The target is a bacterial pyridoxamine 5'-phosphate oxidase N-terminal domain-containing protein.

Target sequence: MANQRAQVVMTDDEIKQFLQDGRTATLATNGPNGFPHQVAMWYGFVDGQLCFETKIKSQKAVNLLRDPKLSISVEAGESYDQLRGVAIDGTARIVYPDGPEYWPAAISVFERYQAPYTEEMKPAVEFMMTKRVVVVVEPHRIRSWDHRKLT

Starting nanobody, numbered sequentially along the chain: AVQLQASGGGFVQPGGSLRLSCAASGFTFRFAYMGWFRQAPGKEREFVSYISSNGGTIYYEDSVKGRFTISRDNSKNTVYLQMNSLRAEDTATYYCAALGSNSPYPDEDEFDYWGQGTQVTVSS

Structure prediction before any mutation:
Amino acid sequence: MANQRAQVVMTDDEIKQFLQDGRTATLATNGPNGFPHQVAMWYGFVDGQLCFETKIKSQKAVNLLRDPKLSISVEAGESYDQLRGVAIDGTARIVYPDGPEYWPAAISVFERYQAPYTEEMKPAVEFMMTKRVVVVVEPHRIRSWDHRKLT
Amino acid sequence: AVQLQASGGGFVQPGGSLRLSCAASGFTFRFAYMGWFRQAPGKEREFVSYISSNGGTIYYEDSVKGRFTISRDNSKNTVYLQMNSLRAEDTATYYCAALGSNSPYPDEDEFDYWGQGTQVTVSS
């Protein structure tokens, strides 16, 4: 009864691989008037930490500047026996263009969704980062499930 | 400098068709989302459609879905809007816009660069 939940938990290595293989995250932030705000996001990695970029004036960025708490989920599968996912509760650390993680994070996002980075691609990454900051996710709690482990 | 040159507007009767083009320069077109927006006199600019860098994601505002088709040709740095079954309420200045491709579903207000627009007039 209760052990089925423990049976589906991912190891740390499985979580890392799942997030690397994932494509779209759902980001939840604390919106105005106490309602959660949710968006679909693309993401990357800097020094092994999950990151994304966003316009500094976007609602998600405004929310995180007020209250850095966030939740991120990535999931996959359509049938019950294939359902899998990772959910992260954490806090945002905002990185501005002069921060050392800014361009490595931007390049990670570019490579995951566009093309391998070369120096010829620098203007494309700069265009992508117009009016944007990087958010590095500092995880506090990670939950996971992989129903493929039930079989 | 980023330039977006929209063309192909004109006068057409209801039920007619027009094809808009937007030629782009000054950025890496194949890595950008491209969009079409429109603004009628005295109204706020409204979203019409966008298309992802590789054409794999396409979105339409509900009132144009099924009548308008967005497409792109990355070899010509051009985005198109085929407008069929035009109605009087489609009368507006149509603008193309660009955004760096960094989200699967960008908000309509995230588009960073805008063209001058081309006028479409559907007269009854």

All structures and binding outcomes here are computed predictions, and none comes from an experiment.

## Design 1: Positions 99 and 112

Mutating the binder's Leu99 to Thr and Asp112 to Arg, both in CDR3, is strongly disfavored by the calculation relative to the starting nanobody, which remains the reference. Leu99 only grazes the target, whereas Asp112 forms salt bridges with target Lys55 and Arg132. The variant cannot be placed reliably, but arginine beside these positive residues plausibly turns attraction into repulsion.

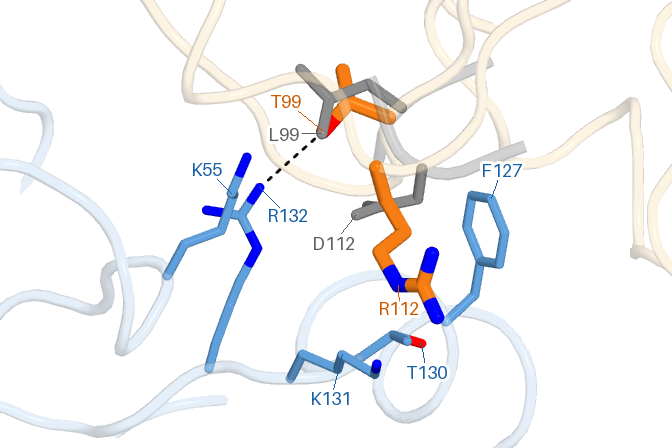
Asp112 to Arg and Leu99 to Thr near target Lys55 and Arg132, with old side chains gray, new ones orange and target residues blue. Throughout, dashed lines are the polar contacts of just the one model drawn; some don't hold up in repeat predictions, and the text doesn't count them.

## Design 2: Positions 99, 101 and 105

Leu99 to Asp, Ser101 to Tyr and Tyr105 to Glu, all in CDR3, are favored and become the reference. The old residues make only glancing contact. Asp99 now forms salt bridges with target Lys55 and Arg132, while Tyr101 lies against target Trp42 and hydrogen-bonds through its backbone to target Gln114. Glu105 finds no stable partner. Charge pairing and aromatic packing probably both help, though their shares cannot be separated.

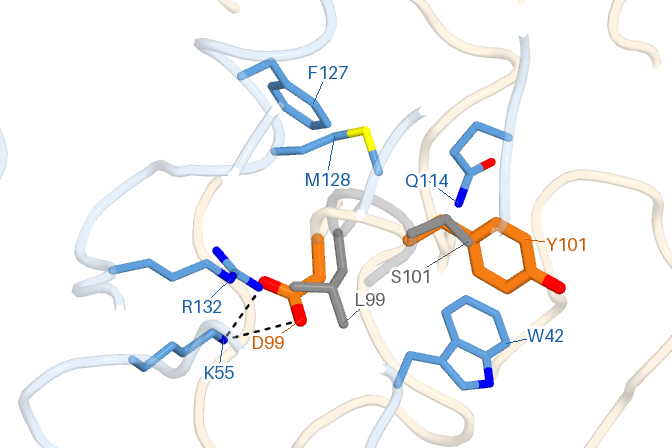
Ser101 to Tyr and Leu99 to Asp, with target Trp42, Lys55, Gln114 and Arg132.

## Design 3: Positions 31 and 99

Phe31 to His in CDR1, together with Asp99 to Pro, is heavily disfavored. No dependable complex emerges. In the reference, Phe31 rests against target Phe110, Gln114, Met121 and Ala124, a largely nonpolar patch that may suit histidine poorly. Proline also removes the charge that pairs with target Lys55 and Arg132.

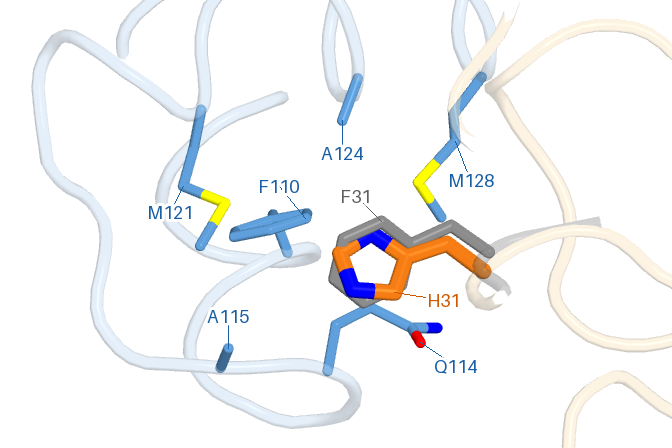
Phe31 to His, laid onto the earlier pose, with target Phe110, Gln114 and Met121.

## Design 4: Positions 100 and 113

With Gly100 to Tyr and Tyr113 to Phe in CDR3, the design is strongly disfavored. Tyr100 packs against target Phe127 and Met128, which glycine only brushes, but the binder's Tyr101 and Asn102 lose hydrogen bonds to target Gln114 and Met128, respectively. Phe113 keeps tyrosine's packing but lacks the hydroxyl to bond with target Thr130. The added bulk apparently fails to repay these polar losses.

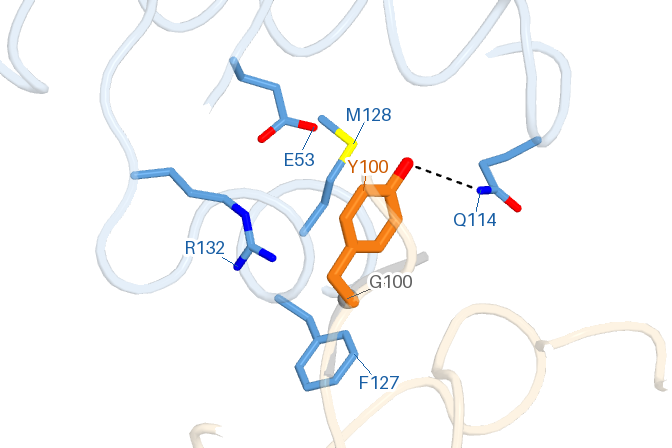
Gly100 to Tyr beside target Phe127, Met128 and Arg132.

## Design 5: Positions 28, 31 and 113

Thr28 to Tyr, Phe31 to Leu and Tyr113 to Leu are sharply disfavored by the calculation. The variant's placement is uncertain, so only the old contacts offer clues. Thr28 merely skims target Ala124, but Phe31 covers the patch around target Phe110, and Tyr113 meets target Phe127 and Thr130. Leucine may be a poor substitute for these broad rings.

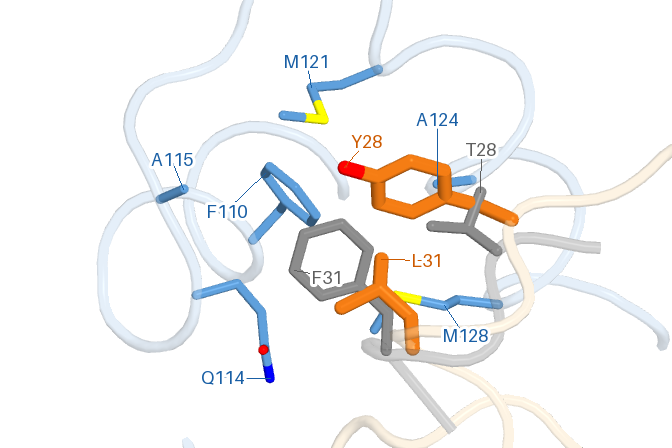
Phe31 to Leu and Thr28 to Tyr, with target Phe110, Met121 and Ala124.

## Design 6: Positions 101 and 103

Tyr101 to Ala with Ser103 to Ile is disfavored by a wide margin. Ala101 gives up the packing on target Trp42 and the backbone bond to target Gln114, while Ile103, like serine, hardly engages the surface. The binder's Asp99 also loses target Lys55, and Asn102 its hydrogen bond to target Glu53, suggesting that CDR3 sits less well overall.

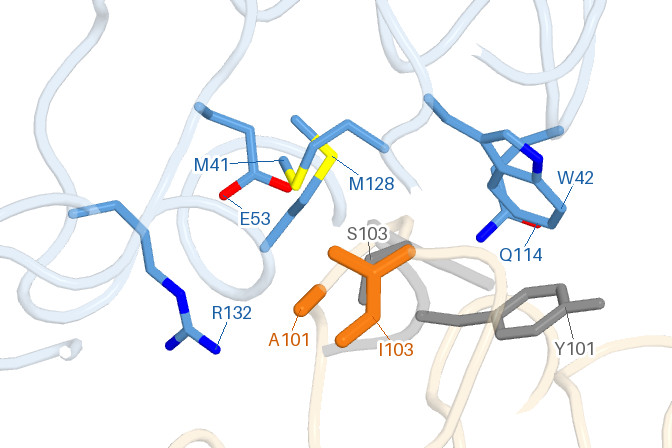
Tyr101 to Ala and Ser103 to Ile near target Trp42, Glu53 and Gln114.

## Design 7: Positions 27, 101 and 102

Combining Phe27 to Arg, Tyr101 to Val and Asn102 to Leu is strongly disfavored. Arg27 loses the CDR1 contact with target Phe127, and Val101 meets target Arg132 instead of Trp42. Leu102 cannot reproduce asparagine's hydrogen bonds to target Glu53 and the Met128 backbone, and makes little contact. Any of these losses could contribute.

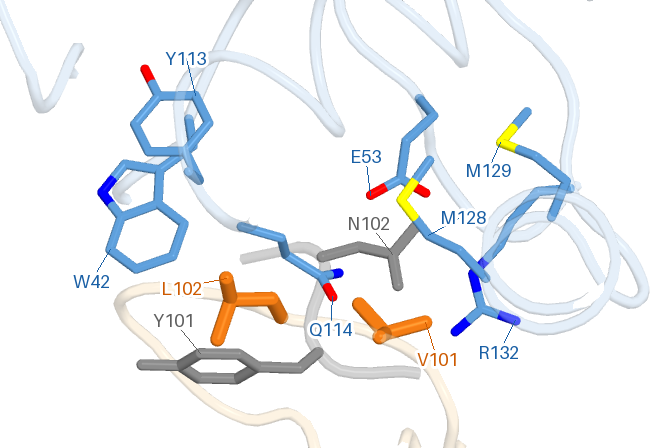
Asn102 to Leu and Tyr101 to Val, with target Trp42, Glu53, Met128 and Arg132.

## Design 8: Positions 100 and 107

Gly100 to Ala and Asp107 to Thr are disfavored. Ala100 adds packing against target Phe127 and Met128, but the binder's Asn102 comes away from target Arg132, as it does in design 4. A side chain at 100 may therefore disturb the loop. Position 107 stays at the fringe of target Lys55 but loses its complementary charge.

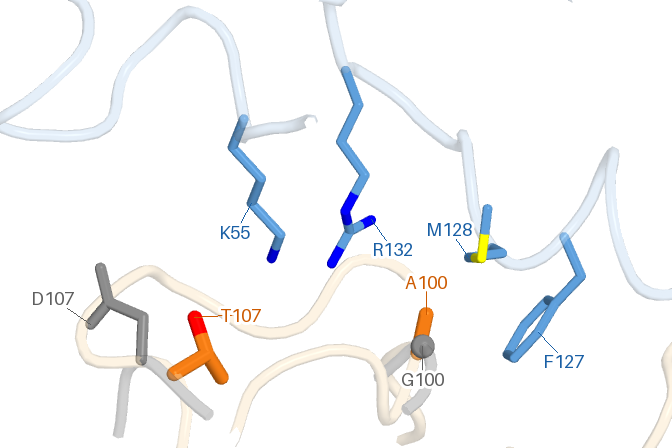
Gly100 to Ala and Asp107 to Thr, with target Lys55, Phe127 and Met128.

## Design 9: Positions 33 and 54

Tyr33 to Leu in CDR1 and Asn54 to Asp in CDR2 are favored by the calculation and join the reference. Neither position holds a lasting target contact before or after. Elsewhere, the binder's Phe31 regains target Ala115, and its Gly100 backbone bonds to target Arg132. The benefit may be indirect, through loop positioning.

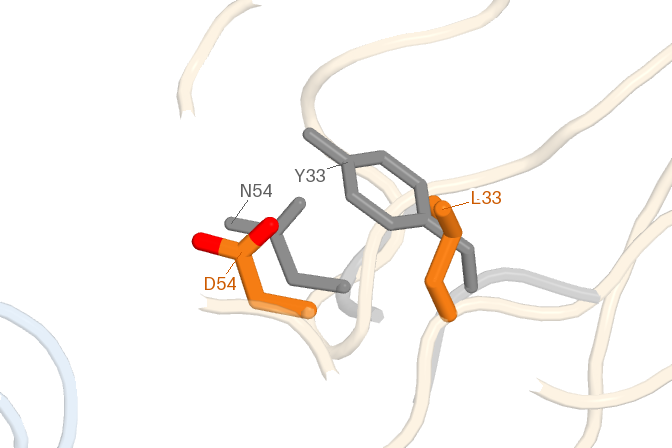
Tyr33 to Leu and Asn54 to Asp, with no target residue near enough to draw.

## Design 10: Positions 31, 102 and 104

Phe31 to Met, Asn102 to Gly and Pro104 to Ala are heavily disfavored. The model gives no trustworthy placement. The mutations remove the ring beside target Phe110, the amide against target Glu53, Met128 and Arg132, and the proline covering target Ala40, Met41 and Trp42. Glycine and alanine may also loosen CDR3.

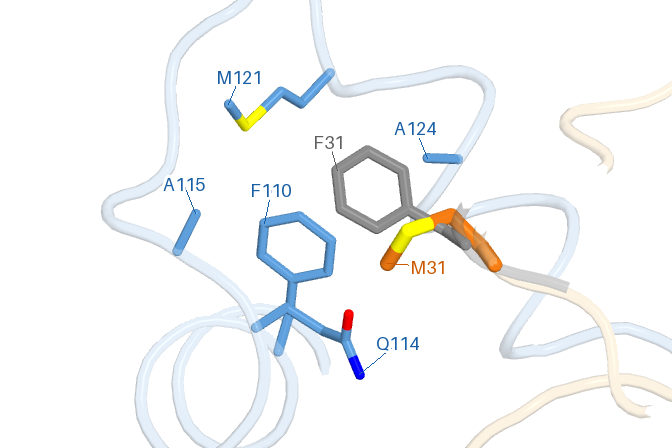
Phe31 to Met, with target Phe110, Ala115 and Met121.

## Design 11: Positions 101 and 103

For Tyr101 to Ser with Ser103 to Ala, the calculation is strongly unfavorable. Ser101 hydrogen-bonds to target Arg132 in place of tyrosine's contacts with target Trp42 and Gln114, and the binder's Asn102 shifts its packing from target Glu53 to Trp42. Position 103 remains marginal. The new contacts seem unable to replace the ring.

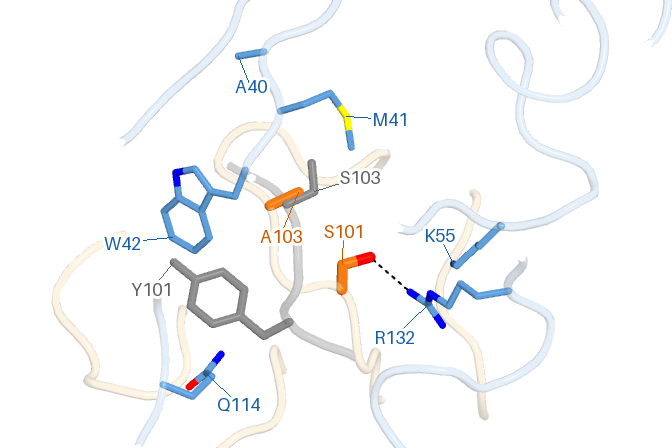
Tyr101 to Ser and Ser103 to Ala near target Trp42, Gln114 and Arg132.

## Design 12: Positions 27 and 32

The CDR1 mutations Phe27 to Leu and Ala32 to Leu are sharply disfavored. Both original residues lean on target Phe127. Leu32 still does, and the binder's Val2 joins it, but Leu27 loses contact. Lost ring-to-ring packing is a likely cause, although crowding at 32 is also possible.

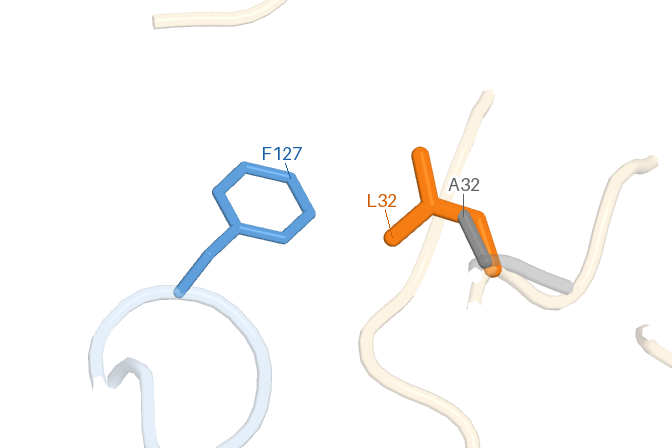
Ala32 to Leu beside target Phe127.

## Design 13: Positions 101 and 102

Tyr101 to Ala with Asn102 to Asp is disfavored. The positions exchange partners: Ala101 touches target Met128, and Asp102 target Trp42. The binder's Gly100 also loses its bond to target Arg132. Beyond the missing ring, aspartate may be ill suited to asparagine's place beside the target's acidic Glu53.

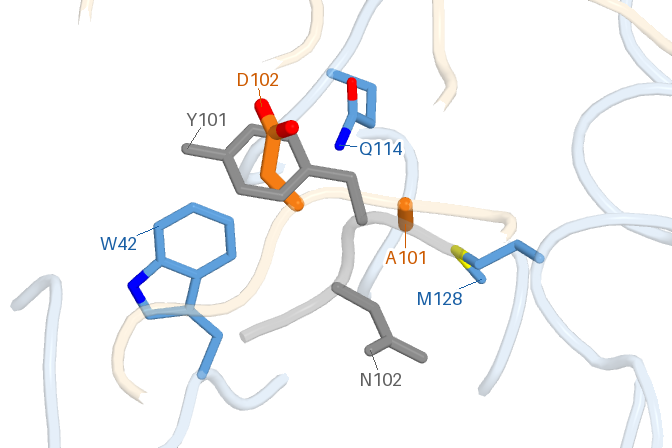
Asn102 to Asp and Tyr101 to Ala, with the old binder laid onto the new pose near target Trp42, Gln114 and Met128.

## Design 14: Positions 103 and 108

Ser103 to Thr and Glu108 to Arg in CDR3 are favored, giving a new reference. Thr103, like serine, only brushes target Ala40 and Trp42, and neither residue at 108 has a consistent target partner. The contacts do not explain the gain.

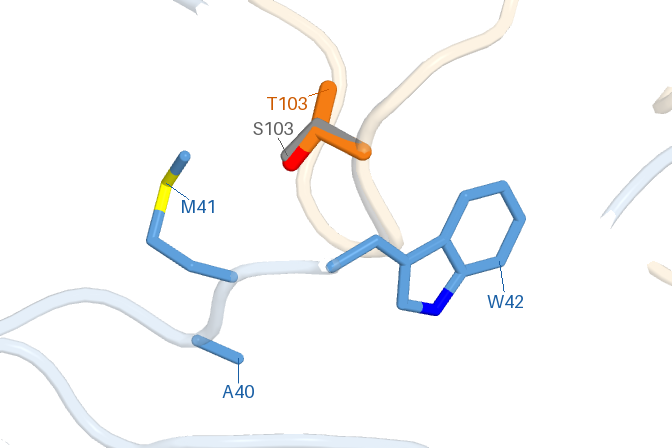
Ser103 to Thr near target Ala40, Met41 and Trp42.

## Design 15: Positions 53, 101 and 105

Ser53 to Thr, Tyr101 to Ser and Glu105 to Thr are strongly disfavored. Thr53 loses serine's hydrogen bond to target Gln114, and Ser101 again trades target Trp42 for Arg132. Glu105 now packs against target Val39 and Ala40 in the reference, but threonine retains only its bond to the Ala40 backbone. The resemblance to design 11 points to position 101 without isolating it.

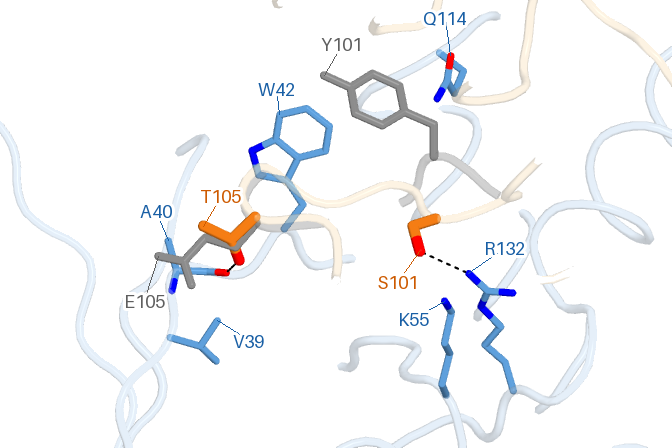
Tyr101 to Ser and Glu105 to Thr, with target Val39, Ala40, Trp42 and Arg132.

## Design 16: Positions 53 and 107

Ser53 to Phe and Asp107 to Glu are disfavored by the calculation. Phe53 replaces the hydrogen bond to target Gln114 with packing, perhaps a poorer match for a polar residue. Glu107 loses aspartate's faint contact with target Lys55, and the binder's Asp112 switches its salt bridge from target Arg132 to Lys131.

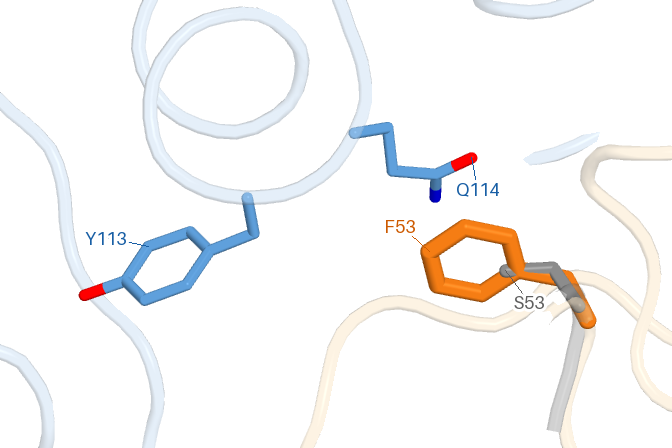
Ser53 to Phe beside the target's Tyr113 and Gln114.

## What the predictions favor

Design 14 is the best overall, strongly favored over the start and with a confidently predicted interface. It carries Tyr33 to Leu, Asn54 to Asp, Leu99 to Asp, Ser101 to Tyr, Ser103 to Thr, Tyr105 to Glu and Glu108 to Arg.

Final sequence: AVQLQASGGGFVQPGGSLRLSCAASGFTFRFALMGWFRQAPGKEREFVSYISSDGGTIYYEDSVKGRFTISRDNSKNTVYLQMNSLRAEDTATYYCAADGYNTPEPDRDEFDYWGQGTQVTVSS

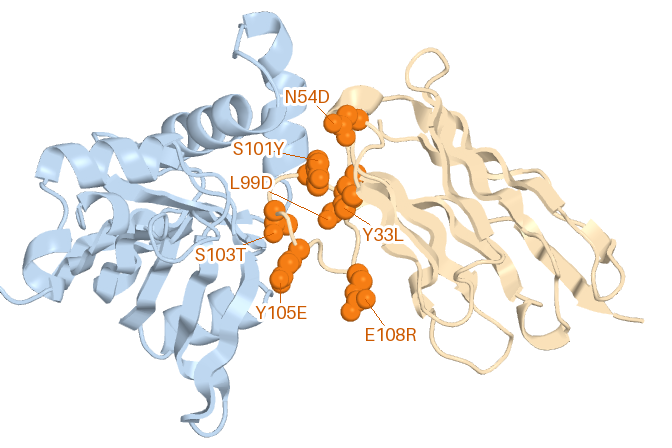
The final complex, with the target pale blue, the binder pale orange and side chains changed from the start as orange spheres.

Mutations are always tested in groups here, so preferences at single positions are inferences. The predictions favor aromatic binder residues: Phe31 on the patch around target Phe110 and Met121, Phe27 and Tyr113 on target Phe127, and Tyr101 on target Trp42. They also favor acidic side chains at 99 and 112, facing target Lys55 and Arg132. Small polar residues complete the fit, with Ser53 bonding to target Gln114 and Asn102 to target Glu53, while Pro104 and Glu105 cover the target strand around Ala40.

The predictions argue against shrinking the aromatic residues, removing those acidic charges, adding a side chain at Gly100, or exchanging hydrogen bonds for nonpolar bulk. They leave more room for change at positions with little direct contact, such as 33, 54, 103 and 108.